User: The target is a surface antigen domain-containing protein from Hyphomicrobiales.

Target sequence: MGGFSIDKAAPDTSTITGSVKQDKPAEADAGKLSDQSTIKSIVSALDFTQWGKKPVPWSNASTGSQGTITSISQTDSNNQLCRRFQTSREAFDGVSIYRGETCMQPGGQWTLTSFAPL

Starting minibinder sequence: DNLPLSPEEEDRARNLARWIRRAIRNGGGAEVIANILIEKGKKSKSFRRVRRRAYRLVKKKDMLEVLREYRDRLRSKKKRREWNRLIRDVEAEQ

A model of the two together, with the target as the first chain:
């Protein structure tokens, strides 16, 4: 019996795609989305009262990527809690730095509202 | 095939080797390593050149051990053939 079930664990960004198929630069999209989810989870779970404002390392075994999250700040405006951050991302195709934001939704879930290269 | 890599290609090869070593060391990455190396290699001559250089920069024994172990668990003959081809490519590089 095949003893291993290797499963992709990225259920949080399943969007219903329309009938239009996207071509070209899609090769890194799945891995980058998986890395984004990893980074979002770490930033969202930080305890700002105890975190100590130190760089936060991350790694994603599913993609082989890793990096360090820095410059994390939190704002609370209009009863919406948001966290902004920067992170390096060391992937198979290179090293890049990104700026991102995640915000808590009314149901208590965090949504990554932006993630863009510097 | 004997053309020297550009400085940018050399940097990409060093990065790819670092990525391979990290995935091997962390124990979770044989399928990810192989799938990326196989699929990107089908589509880009530049990637194949960079990949060949990266194979020379990794500990071949460690990489082969991980790839062979995972291959032996594959049930699909078609996937086994792809992985065997990858393994032969790694074996061929110093």
């Amino acid at each position: 019996m095949g003893g291993f079930s290797i499963d992709k664990a990225a259920p949080d960004t399943s969007t219903i795609t329309g009938s239009v198929k996207q071509d070209k630069p899609a090769e890194a999209d799945a891995g980058k989305l998986s890395d984004q989810s990893t980074i979002k989870s770490i930033v969202s779970a930080l305890d700002f009262t105890q975190w100590g404002k130190k760089p936060v390392p991350w790694s994603n075994a599913s993609t082989g990527s890793q990096g360090t999250i820095t410059s994390i700040s939190q704002t609370d405006s209009n009863n919406q809690l948001c966290r902004r951050f920067q992170t390096s991302r060391e992937a198979f195709d290179g090293v890049s730095i990104y700026r991102g934001e995640t915000c808590m939704q009314p149901g208590g879930q965090w949504t990554l509202t932006s993630f863009a290269p510097l | 095939d004997n053309l020297p890599l550009s400085p940018e290609e050399e940097d990409r090869a060093r990065n790819l080797a670092r990525w391979i070593r990290r995935a091997i060391r962390n124990g979770g990455g044989a399928e990810v390593i192989a799938n990326i190396l196989i699929e990107k290699g089908k589509k880009s001559k530049s990637f194949r050149r960079v990949r060949r250089r990266a194979y020379r920069l990794v500990k071949k024994k460690d990489m082969l051990e991980v790839l062979r172990e995972y291959r032996d668990r594959l049930r699909s003959k078609k996937k086994r053939r792809e992985w065997n081809r990858l393994i032969r490519d790694v074996e061929a590089e110093q």

Every structure and binding outcome here comes from computation rather than experiment.

Should the mutant with valine in place of the binder's Trp83 bind worse than the starting design?

Expert: No, it is predicted to bind far better. Neither residue makes a steady target contact from this spot in helix 5, but the pose shifts and the binder's Arg22 gains a hydrogen bond to the target's Gln66. The effect is presumably indirect, and the contacts do not fully explain it. This mutant becomes the incumbent, the design on which further swaps are made.

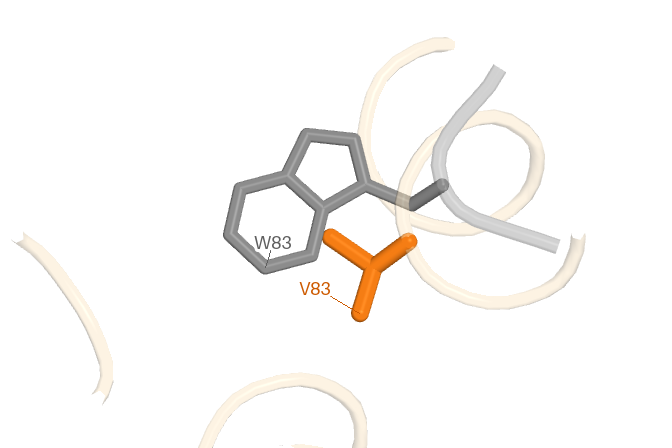
Valine (orange) in place of Trp83 (gray), with no target residue (blue in other close-ups) near enough to draw. Only one of the repeated predictions is pictured each time, with dashes for its possible hydrogen bonds; the text goes by what most predictions agree on, which may be fewer bonds.

User: Tell me whether phenylalanine in place of Ile36 affects binding.

Expert: It seems to: predicted binding weakens sharply. Ile36, in helix 2, rests against Phe92 on a target loop, and the mutant has no reliable placement on the target. An aromatic ring may be too bulky for the space isoleucine fills. Ile36 stays.

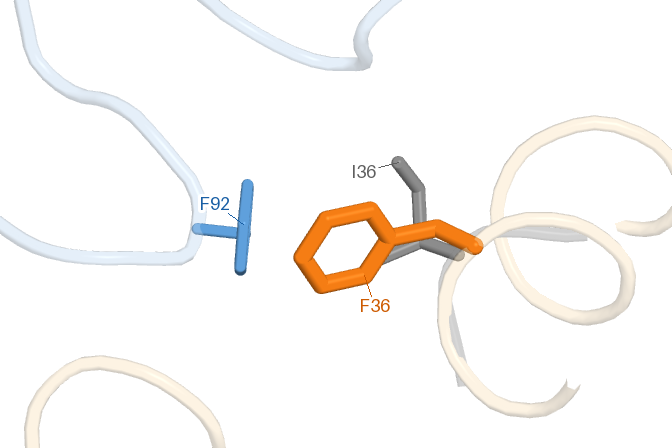
Phenylalanine in place of Ile36, overlaid on the earlier pose beside the target's Phe92.

User: What happens with methionine in place of Val32?

Expert: Binding is expected to drop steeply. Val32, also in helix 2, touches the target's Thr63, while the mutant yields no convincing complex. A short, branched side chain probably fits against this loop better than a long, flexible one. The incumbent stands.

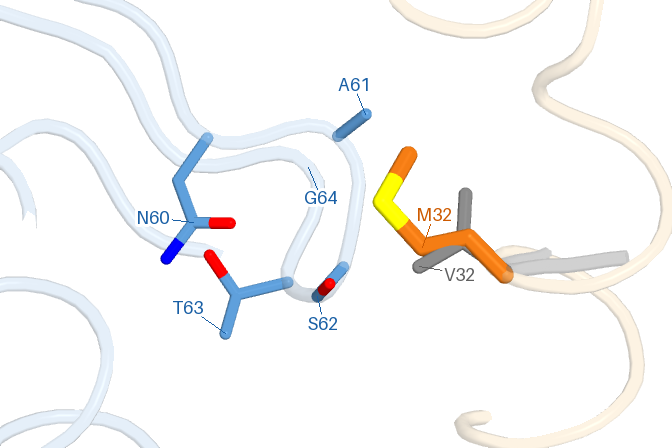
Methionine in place of Val32, overlaid on the earlier pose along the target's Asn60 to Gly64.

User: Hypothetically, would valine in place of Trp19 make binding worse or better?

Expert: Worse, by prediction. From helix 1, Trp19 hydrogen-bonds to the backbone of the target's Thr63 and Gly64 and lies across Gly64, Ala91 and Phe92. The mutant sits differently, with valine against the target's Ile97. Valine seems too small to span the original patch, so Trp19 is kept.

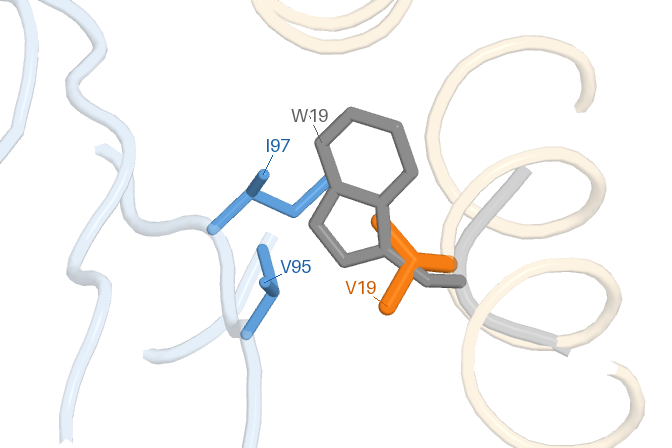
Valine in place of Trp19 near the target's Val95 and Ile97, with the old binder overlaid on the new pose.

User: Does leucine in place of Ala23 improve complementarity at the interface?

Expert: Yes, modelled binding improves. Ala23, in helix 1, has no lasting target contact, whereas leucine reaches the target's Gly64. Glycine leaves its backbone accessible, and the longer nonpolar side chain plausibly covers it.

The pose also shifts. The binder's Asn15 gains contact with the target's Asp93 and loses its hydrogen bonds to the backbone of Ala91 and Phe92, while the binder's Arg22 loses its salt bridge to the target's Glu90. The incumbent now carries Val83 and Leu23.

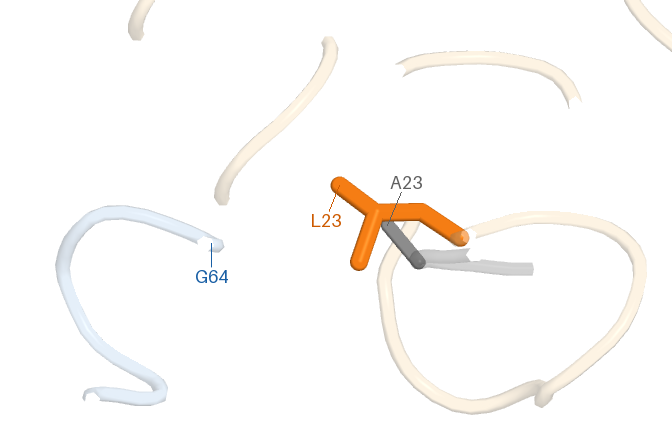
Leucine in place of Ala23, beside the target's Gly64.

User: Does the mutant with leucine in place of Phe47 retain, exceed or fall short of the incumbent's binding?

Expert: It retains about the same predicted binding. Phe47, in helix 3, touches the target's Phe92, and leucine does not keep that contact. In the shifted pose, the binder's Val32 leaves the target's Gly64, and the binder's Lys40 loses a salt bridge to the target's Asp29. The binder's Asn15 trades packing on the target's Asp93 for its former hydrogen bonds to Ala91 and Phe92, which may compensate. With no clear gain, Phe47 stays.

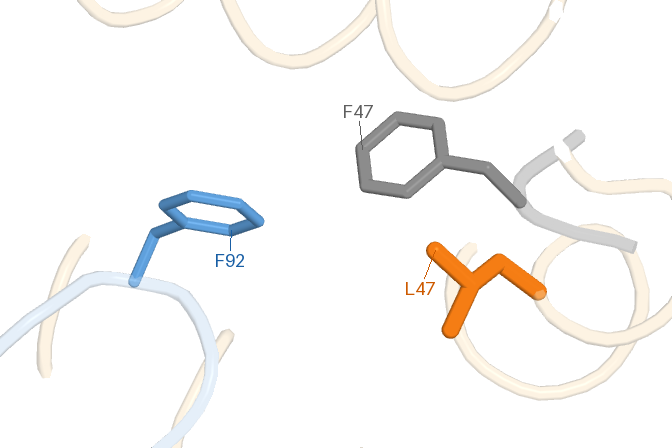
Leucine in place of Phe47, near the target's Phe92.

User: Should serine in place of Trp19 leave binding worse than the incumbent's?

Expert: Yes, far worse in the prediction. The incumbent's Trp19 hydrogen-bonds to the target's Gly64 backbone and covers Gly64, Ala91 and Phe92. With serine, no dependable pose emerges. A small polar group probably cannot replace that broad surface, and the swap is dropped.

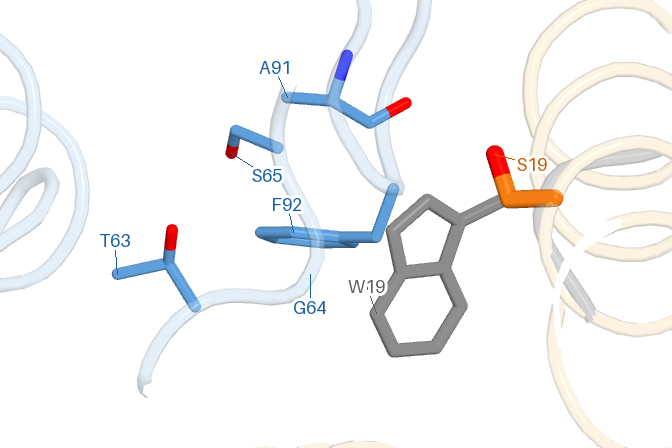
Serine in place of Trp19, overlaid on the earlier pose by the target's Gly64, Ala91 and Phe92.

User: Tell me whether phenylalanine in place of Trp19 affects binding.

Expert: It doesn't appear to: computed binding is about level. Phenylalanine lacks tryptophan's hydrogen bond but still covers the target's Gly64, Ala91 and Phe92, although the pose shifts and the binder's Val32 slips off Gly64. Alongside valine and serine, this suggests that the aromatic face matters more than the hydrogen bond. The incumbent keeps Trp19.

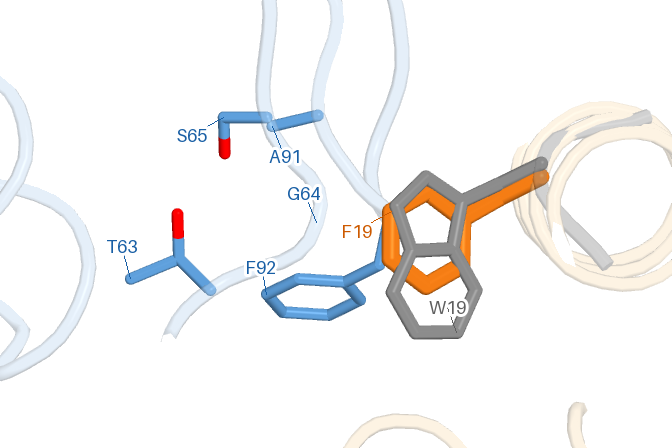
Phenylalanine in place of Trp19, with the target's Gly64, Ala91 and Phe92.

User: What happens with phenylalanine in place of Arg22?

Expert: Predicted binding falls a long way. Arg22, in helix 1, hydrogen-bonds to the backbone of the target's Gly64 and Glu90, and both bonds to and leans on Gln66. The mutant cannot be placed with confidence, perhaps because its ring offers these strand residues no hydrogen-bond donor. Arg22 remains.

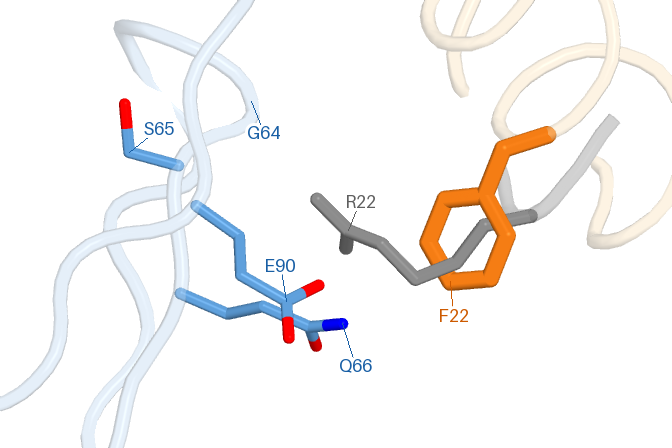
Phenylalanine in place of Arg22, with the target's Gly64, Gln66 and Glu90.

User: Would tyrosine in place of Asn15 make binding worse or better?

Expert: Neither, according to the prediction. Asn15, in helix 1, hydrogen-bonds to the target's Asp93 backbone and touches Asp93 and Gly94. Tyrosine bonds instead to the backbone of Ala91 and Gly94 and lies along Ala91 to Val95. As the pose shifts, however, the binder's Leu16 and Trp19 lose packing on the target's Phe92 and Ala91 respectively, and the binder's Lys40 loses its salt bridge. Gains and losses may cancel, and Asn15 stays.

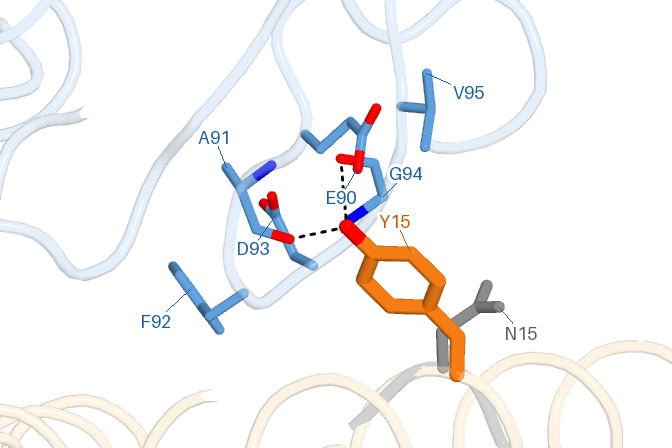
Tyrosine in place of Asn15 along the target's Glu90 to Val95, with the old binder overlaid on the new pose.

User: Does tyrosine in place of Ile36 improve complementarity?

Expert: No, modelled binding worsens greatly. Isoleucine sits against the target's Phe92, while tyrosine, like phenylalanine before it, leaves no credible pose. That strengthens the inference that this position lacks room for a ring. The incumbent is unchanged.

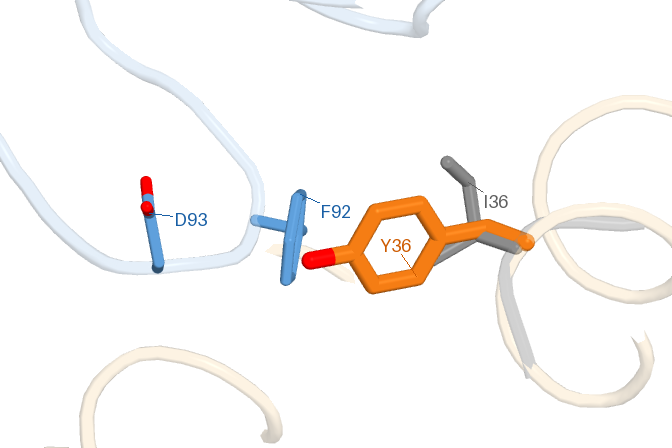
Tyrosine in place of Ile36, overlaid on the earlier pose by the target's Phe92 and Asp93.

User: Does tyrosine in place of Arg22 retain, exceed or fall short of the incumbent's binding?

Expert: It is predicted to fall far short. Tyrosine still leans on the target's Gln66 but makes none of arginine's hydrogen bonds, and in the shifted pose the binder's Asn15 stops packing against the target's Asp93. Packing alone seems insufficient here, so Arg22 is kept.

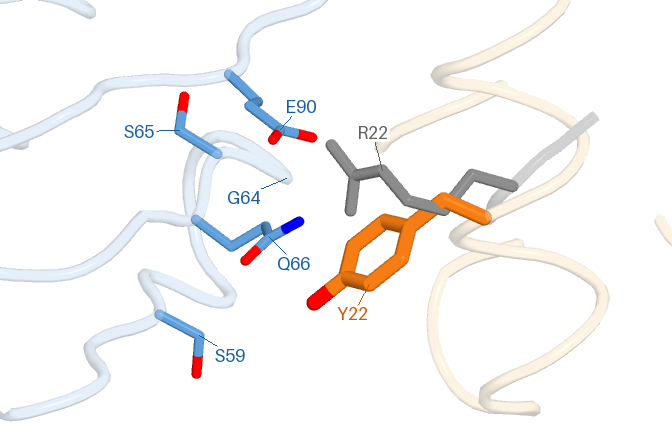
Tyrosine in place of Arg22, with the target's Gly64, Gln66 and Glu90.

User: Should the mutant with glutamine in place of Leu16 bind worse than the incumbent?

Expert: Yes, it is expected to bind worse. Leu16, in helix 1, presses against the target's Phe92, and their backbones share a hydrogen bond. Glutamine keeps the packing, but the pose shifts, and both that bond and the binder's Lys40 salt bridge disappear. A polar amide is probably a poorer neighbor for the ring. Leu16 stays.

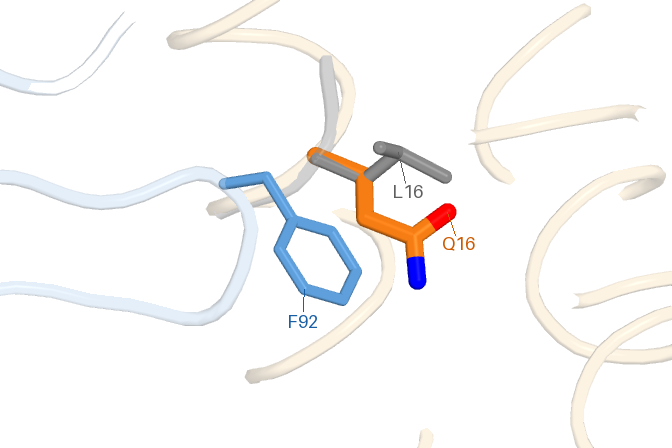
Glutamine in place of Leu16 beside the target's Phe92, with the old binder overlaid on the new pose.

User: Tell me whether isoleucine in place of Trp19 affects binding.

Expert: It seems to: computed binding is much weaker. Where tryptophan spans the target's Gly64, Ala91 and Phe92, isoleucine gives no trustworthy arrangement. Being hydrophobic is apparently not enough, since only the aromatic replacement holds level. The incumbent stands.

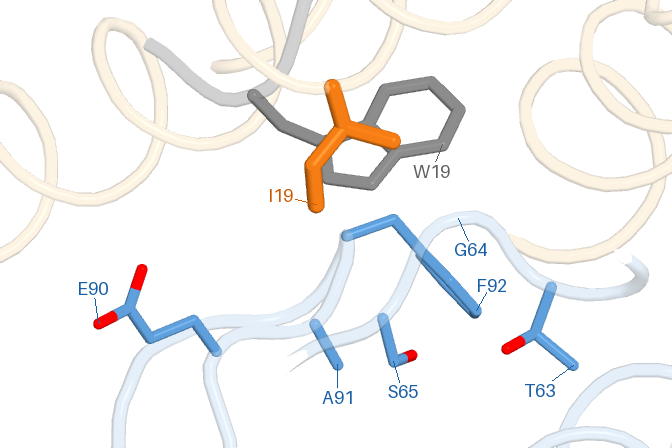
Isoleucine in place of Trp19, with the target's Gly64, Ala91 and Phe92.

User: What happens with tyrosine in place of Leu23?

Expert: Binding is predicted to go down sharply. Tyrosine keeps leucine's contact with the target's Gly64 and even adds a hydrogen bond to its backbone. Yet the pose shifts, and the binder's Val32 and Lys40 lose their links to the target's Gly64 and Asp29 respectively. The larger ring may disturb the fit, but the Phe47 swap loses those same links at little cost, so the contacts do not explain the size of the drop. Leu23 is kept.

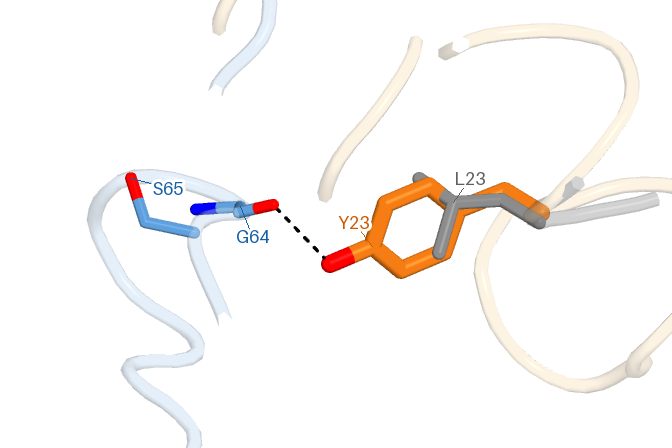
Tyrosine in place of Leu23 by the target's Gly64 and Ser65, with the old binder overlaid on the new pose.

User: Would serine in place of Arg22 make binding worse or better?

Expert: Much worse, as modelled. In a shifted pose, serine still hydrogen-bonds to the target's Gln66, but loses the packing there and the bonds to the Gly64 and Glu90 backbone. It is probably too short to bridge these residues as arginine does. Arg22 stays.

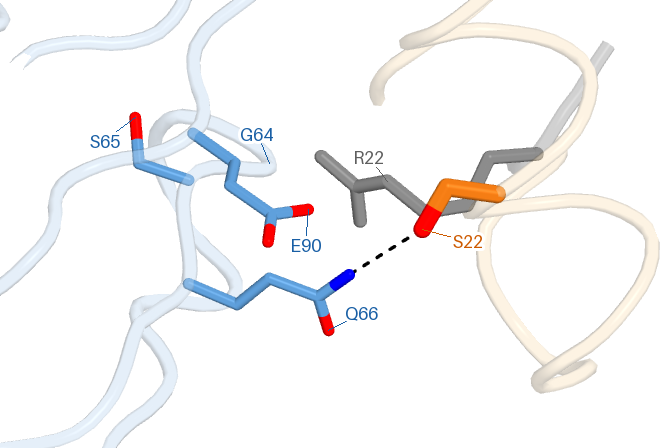
Serine in place of Arg22, with the target's Gly64, Gln66 and Glu90.

User: Which design is best overall, and what does this target want from a binder?

Expert: The best has valine in place of Trp83 and leucine in place of Ala23. It is predicted to bind far better than the start, with a confidently modelled interface.

Its sequence: DNLPLSPEEEDRARNLARWIRRLIRNGGGAEVIANILIEKGKKSKSFRRVRRRAYRLVKKKDMLEVLREYRDRLRSKKKRREVNRLIRDVEAEQ

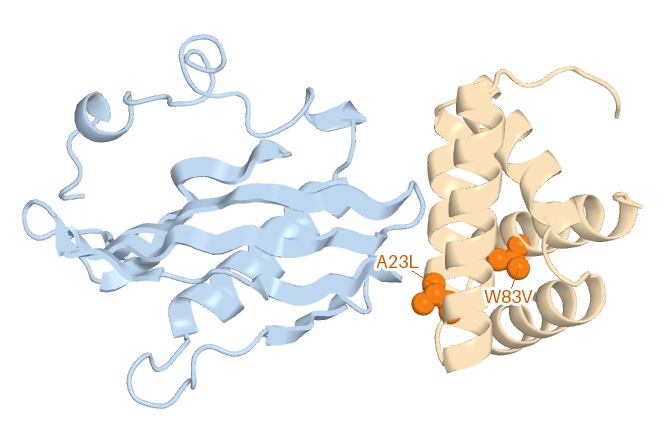
The whole final complex, with the target pale blue, the binder pale orange and the changed side chains, Leu23 and Val83, as orange spheres.

The predictions favor a binder that surrounds the target's Phe92 with nonpolar side chains, covers its Gly64 and offers hydrogen bonds to the nearby backbone. Helix 1 carries most of this, with leucine at 16, tryptophan or phenylalanine at 19, arginine's long reach and multiple donors at 22, and leucine at 23. On helix 2, they favor the compact, branched Val32 and Ile36. Away from the interface, valine is preferred to tryptophan at 83, while binder positions 15 and 47 tolerate tyrosine and leucine respectively.

The swaps they disfavor are glutamine at 16, smaller nonaromatic residues at 19, aromatics or serine at 22, tyrosine at 23, methionine at 32 and aromatic rings at 36.